The target is glutaredoxin from Actinomycetes.

Target sequence: MTAAPRAGTEPAEVILVTAPACHFCDDAHARLRDLQDVGLLRLRTVAADSDEGAALIATHRPAMFPLTLVEGRRFHDGRIPRGKLARLVTELEAR

Starting minibinder sequence: MTIKDFIEEAIRLLEEHGGDMEIIRRYIERVARERPELDSEDFEQVVSYFEWYEENPKDFDSFEGDLYELLNQ

All structures and binding effects described here were predicted by computation, and none was measured.

## Step 1: E44H, Y53E, E69D

With E44H, Y53E and E69D, the variant ranked far lower than the starting design. In the starting binder, Glu44 only grazed target Met64, Tyr53 lay against target Pro81 and hydrogen-bonded to the Gly83 backbone, and Glu69 formed a salt bridge with target Arg82. The variant could not be placed reliably on the target. Losing the tyrosine's contacts was a plausible cause, but the edits were not separated.

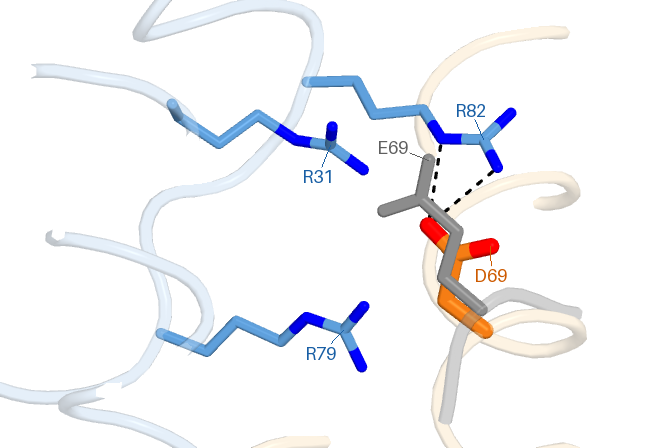
Binder edit E69D near target Arg31, Arg79 and Arg82, with the old side chain in gray, the new one in orange and target residues in blue. These views use one predicted model apiece and draw its polar contacts as dashes; only those that persist from model to model count as bonds in the text.

## Step 2: W52F, L70F, Q73S

The combination of W52F, L70F and Q73S came out far behind the starting design. Binder Trp52 had covered target Pro81, Gly83, Lys84 and Arg87, while binder Leu70 and Gln73 rested against target Phe24. The prediction gave no dependable arrangement for the new side chains. Reshaping both patches at once may have been more than the interface could absorb.

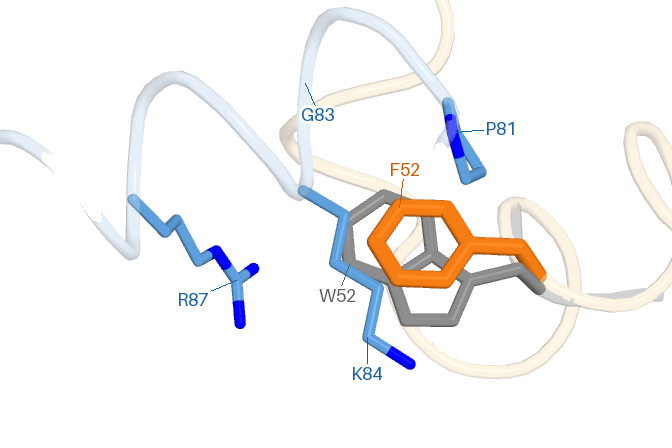
W52F, laid onto the earlier design's pose, beside target Pro81, Gly83, Lys84 and Arg87.

## Step 3: D42F, Y49D

Making D42F and Y49D, both in the binder's third helix, put the variant far ahead of the start. Asp42 had hardly reached target His23 and Phe24, whereas Phe42 settled against both rings. Tyr49 had leaned on target Arg79 and Pro81, and Asp49 kept the proline contact while forming a salt bridge with the arginine. Binder Tyr53, Ser62 and Asp66 also gained contacts with target Gly83, Arg82 and Arg79, respectively.

A ring beside other rings and an acid beside an arginine both made chemical sense, so neither edit could take sole credit. Both were carried forward in the best design so far.

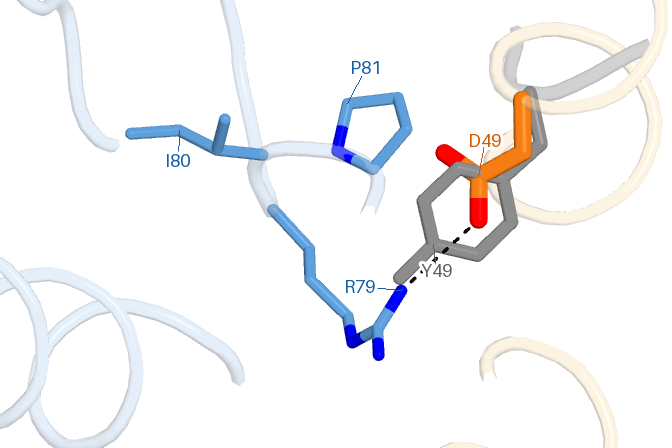
Y49D beside target Arg79, Ile80 and Pro81.

## Step 4: D49S, Y53P

D49S with Y53P ranked far lower than the best design so far. The edits removed the binder acid that paired with target Arg79 and the tyrosine that engaged target Pro81 and Gly83, and the resulting complex was too uncertain to interpret. Proline lacks the backbone NH used in helical hydrogen bonding, so it may also have distorted the binder's third helix.

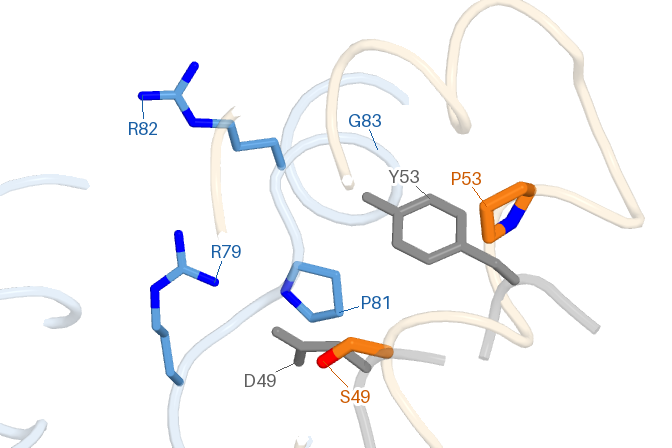
Y53P and D49S, superimposed on the earlier design's pose, with target Arg79, Pro81, Arg82 and Gly83.

## Step 5: E44R

On its own, E44R ranked higher and became part of the best design so far. The contacts did not explain why: both side chains merely brushed target Met64, and binder Ser62 lost its contact with target Arg82. The charge reversal might have eased repulsion within the acid-rich binder, but that was only a possibility.

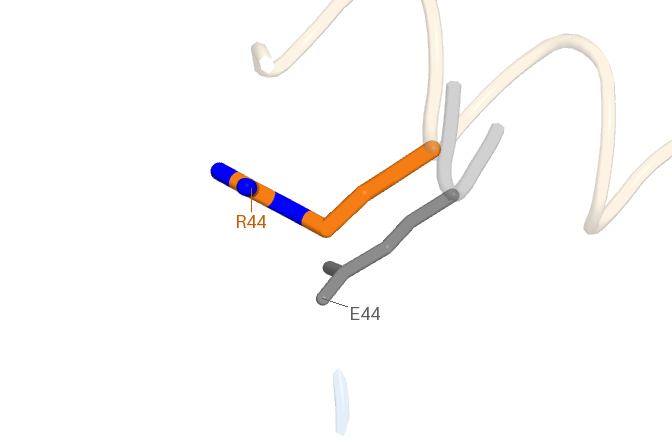
E44R on the binder, with no target residue near enough to be drawn.

## Step 6: E69Y

E69Y, in the binder's fourth helix, came out behind in the prediction. In the best design so far, Glu69 formed salt bridges with target Arg79 and Arg82. Tyr69 instead lay against target Asp27 and Arg79, while binder Leu70 lost touch with target Arg79 and binder Gln73 with target Phe24. The ring's added surface apparently did not repay the loss of charge pairing.

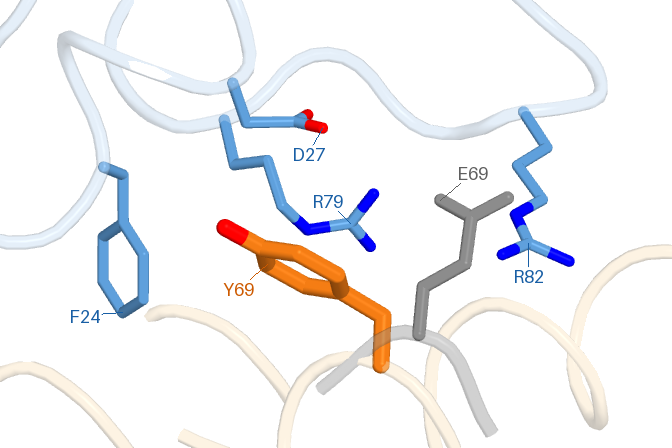
E69Y among target Phe24, Asp27, Arg79 and Arg82.

## Step 7: E69N

At the same position, E69N ranked far lower than the best design so far. Asn69 touched target Arg79 and hydrogen-bonded to it, but the salt bridges were gone. Binder Asp49 also lost its contact with target Pro81, as did binder Asp66 with target Arg79. With tyrosine and asparagine both falling behind, negative charge looked like the useful property here.

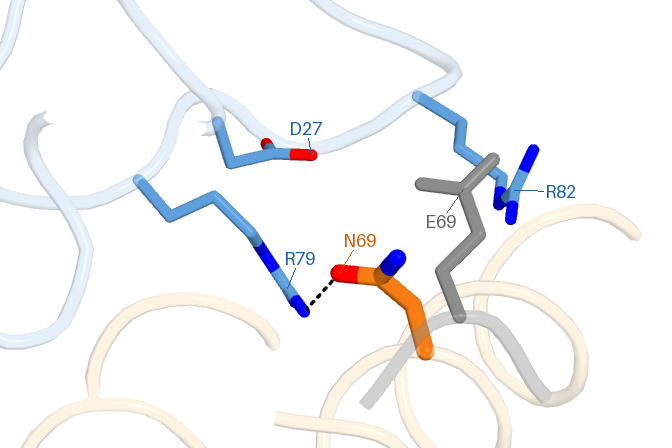
E69N with target Asp27, Arg79 and Arg82.

## Step 8: D59E

The edit D59E left the ranking about where it was and was not kept. Both acids formed a salt bridge with target Arg87. Arginine is long and flexible, which probably let the pair accommodate an extra methylene on the binder side.

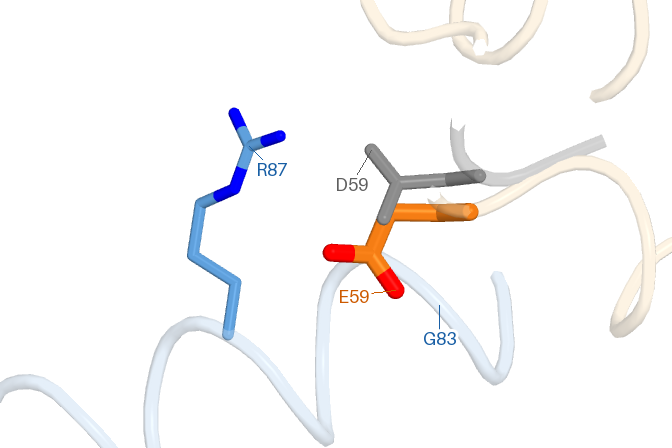
D59E next to target Gly83 and Arg87.

## Step 9: Q45L, E69R

Together, Q45L and E69R fell far behind the best design so far. Binder Gln45 had sat against target Phe24 and Arg79 and hydrogen-bonded to the Arg79 backbone, which a leucine side chain cannot do. E69R put a positive charge where the binder had paired with target Arg79 and Arg82. Either change could have hurt, and no trustworthy model of the complex emerged to show the new contacts.

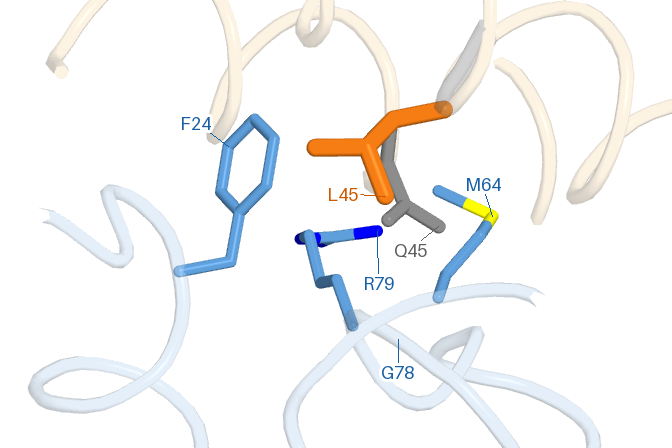
Q45L, overlaid on the earlier design's pose, near target Phe24, Met64, Gly78 and Arg79.

## Step 10: S48L

The S48L variant ranked lower. Binder Ser48 had scarcely met target Met64, and Leu48 made fuller contact with it, but binder Gln73 came away from target Phe24. Leucine and methionine are normally compatible neighbors, so the extra bulk may have shifted the binder at the expense of its fit elsewhere.

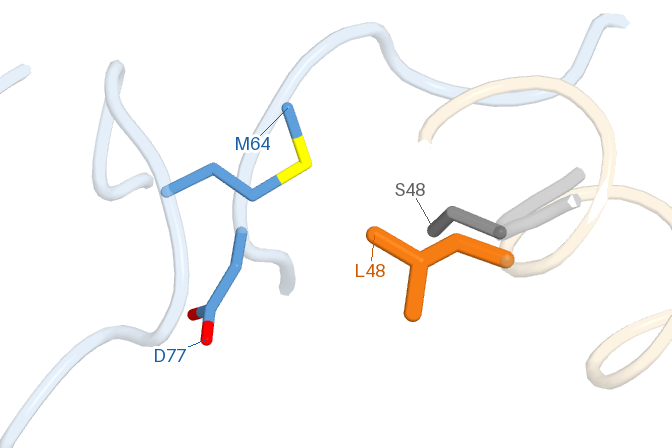
S48L near target Met64 and Asp77.

## Step 11: D49S

Tried alone, D49S came out roughly level with the best design so far, which kept Asp49. Ser49 gave up the salt bridge to target Arg79 and only skimmed Pro81. Binder Glu41 and Gln45 lost packing against target His23 and Arg79, respectively, while binder Ser62 regained target Arg82.

That salt bridge therefore seemed dispensable. The result also pointed to Y53P as the likelier cause of the drop in step 4, although that variant lacked E44R.

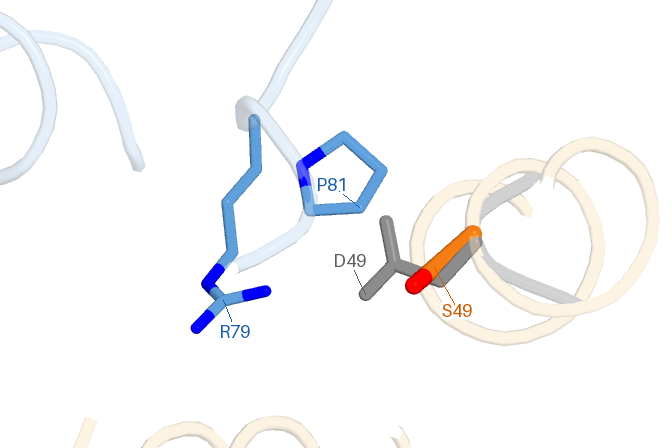
D49S beside target Arg79 and Pro81.

## Step 12: F42Y, S62N

Pairing F42Y with S62N made no clear difference to the ranking, and neither was retained. Tyr42 preserved the ring contacts with target His23 and Phe24 and added a hydrogen bond to His23. Asn62 sat more snugly against target Arg82 and Gly83 than serine had, and binder Gln73 reached target Asp27. Polar groups give up water to make such contacts, which may have cancelled any benefit.

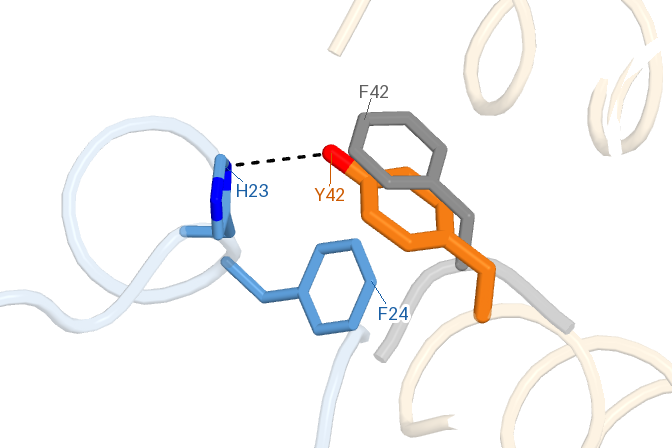
F42Y with target His23 and Phe24.

## Step 13: E41W, W52F

A variant carrying E41W and W52F ranked lower than the best design so far. Binder Glu41 had contacted target His23 and Phe24, whereas Trp41 contacted His23 and Met64. Binder Phe52 still covered target Pro81, Gly83 and Lys84 but no longer reached Arg87. The smaller ring may have been a poorer fit, though W52F was not tested alone here or in step 2.

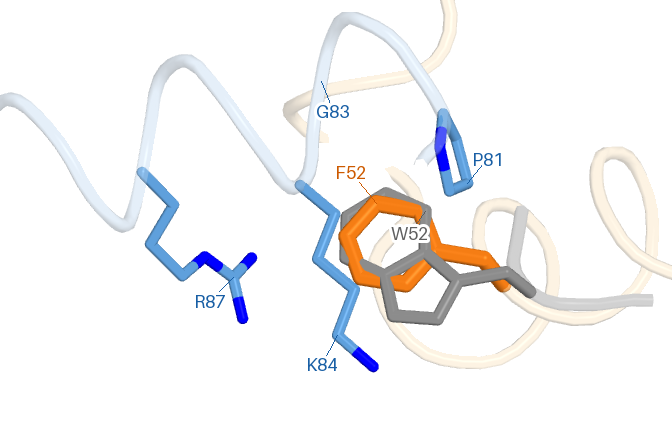
W52F alongside target Pro81, Gly83, Lys84 and Arg87.

## Step 14: E41H, D49T, E69D

E41H, D49T and E69D came out ahead as a set, and all were carried into the best design so far. Binder His41 kept the contact with target Phe24 but not His23, and binder Thr49 stayed against target Pro81 without the salt bridge to Arg79. Binder Asp69 still paired with target Arg79 and Arg82, despite lying near the like charge of target Asp27.

These contacts offered no obvious reason for the gain. They did fit the need for an acid at binder position 69, and suggested that E69D alone had not caused the drop in step 1.

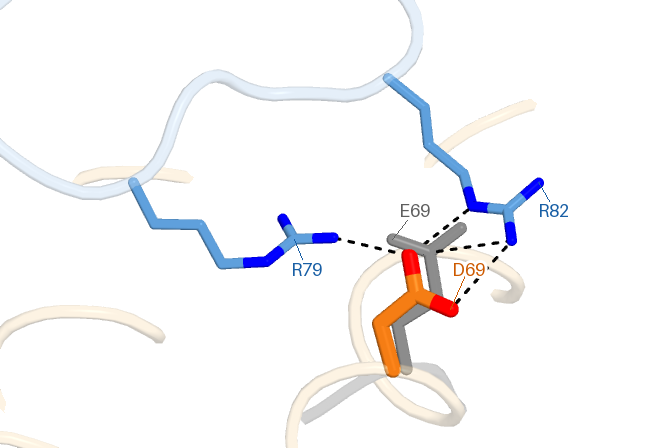
E69D with target Arg79 and Arg82.

## Step 15: G65K

Adding G65K moved the design lower in the ranking. Binder Gly65 had made only glancing contact with target Arg82, and Lys65 lay against it. Binder Asp66 gained a salt bridge to that arginine, while binder Thr49 lost target Pro81. That loss, or the positive charge placed beside an arginine, may have outweighed the new contacts.

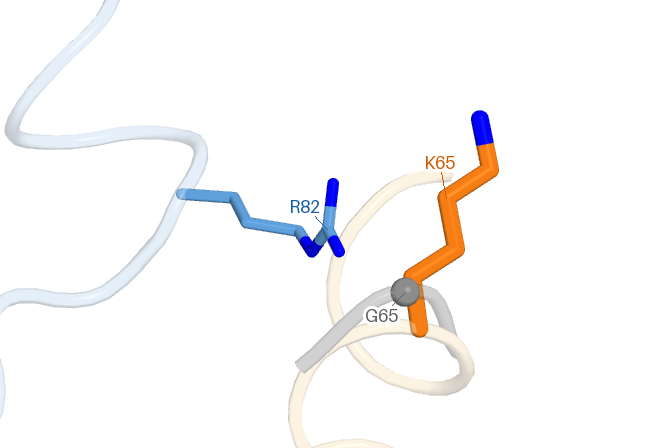
G65K next to target Arg82.

## Step 16: S48F, D59Q

With S48F and D59Q, the design ended up far behind in the prediction. Phe48 pressed against target Met64, much as leucine had. Gln59 touched target Gly83, as did binder Tyr53 through added packing, but the salt bridge to target Arg87 disappeared, along with binder Asn56's packing against that arginine. Bulk at position 48 and the lost charge could both have contributed.

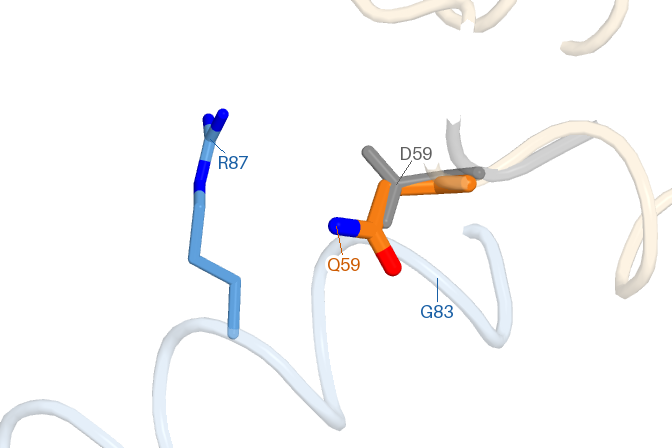
D59Q near target Gly83 and Arg87.

## Step 17: F42M, Q45N, D59T

The set F42M, Q45N and D59T ranked lower than the best design so far. Met42 kept contact with target Phe24. So did the shorter Asn45, but it lost target Arg79, including the backbone hydrogen bond. Thr59 just grazed target Gly83 and could not form the salt bridge to Arg87. Binder Trp52 and Asn56 also lost packing against that arginine, although binder Tyr53 gained some against target Gly83. The losses at the arginines offered a likely explanation without singling out an edit.

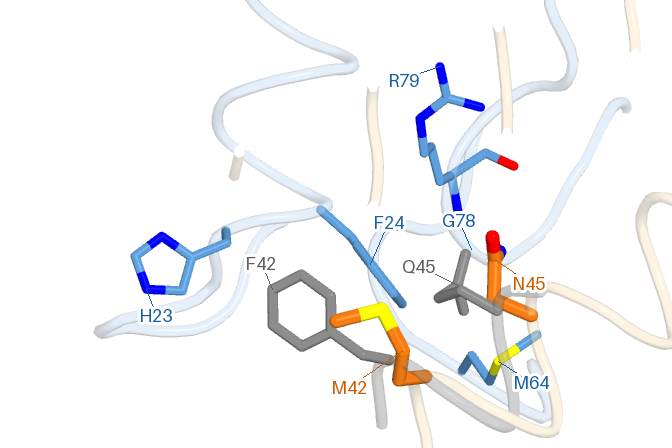
Q45N and F42M among target His23, Phe24, Met64, Gly78 and Arg79.

## The best design and what the predictions favor

The best design overall came from step 14 and ranked far higher than the start. It carried E41H, D42F, E44R, Y49T and E69D.

Final sequence: MTIKDFIEEAIRLLEEHGGDMEIIRRYIERVARERPELDSHFFRQVVSTFEWYEENPKDFDSFEGDLYDLLNQ

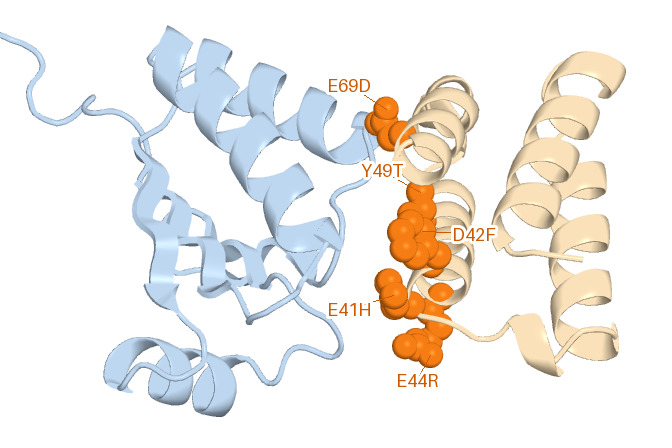
The whole final complex, with the target in pale blue, the binder in pale orange and side chains that differ from the start as orange spheres.

In this confidently modelled interface, the binder's third and fourth helices covered target Phe24 and the arginine-rich stretch from Arg79 to Arg87. The predictions favor acids facing those arginines: Asp or Glu at binder position 69 for Arg79 and Arg82, and probably either acid at position 59 for Arg87. Binder Asp66, never edited, paired with target Arg79 and hydrogen-bonded to the Arg82 backbone.

Against target Phe24, the favored designs had Phe or Tyr at binder position 42, joined in the final binder by His41, Leu70 and Gln73. They also kept binder Gln45 and Tyr53 for hydrogen bonds to the target backbone, and the broad ring of Trp52 across target Pro81, Gly83, Lys84 and Arg87. The evidence for these preferences came from combined edits. Binder position 49 accepted Asp, Ser or Thr, and Arg outranked Glu at position 44 for no visible reason.

On the binder, the predictions argue against removing the acid at 69, placing lysine at 65 or enlarging Ser48 to a bulky hydrophobic residue, and probably against proline at 53 or a neutral residue at 59. Extra contacts often brought no gain, so they favor preserving the charge pairs at 59 and 69 and the backbone hydrogen bonds over simply covering more of the target.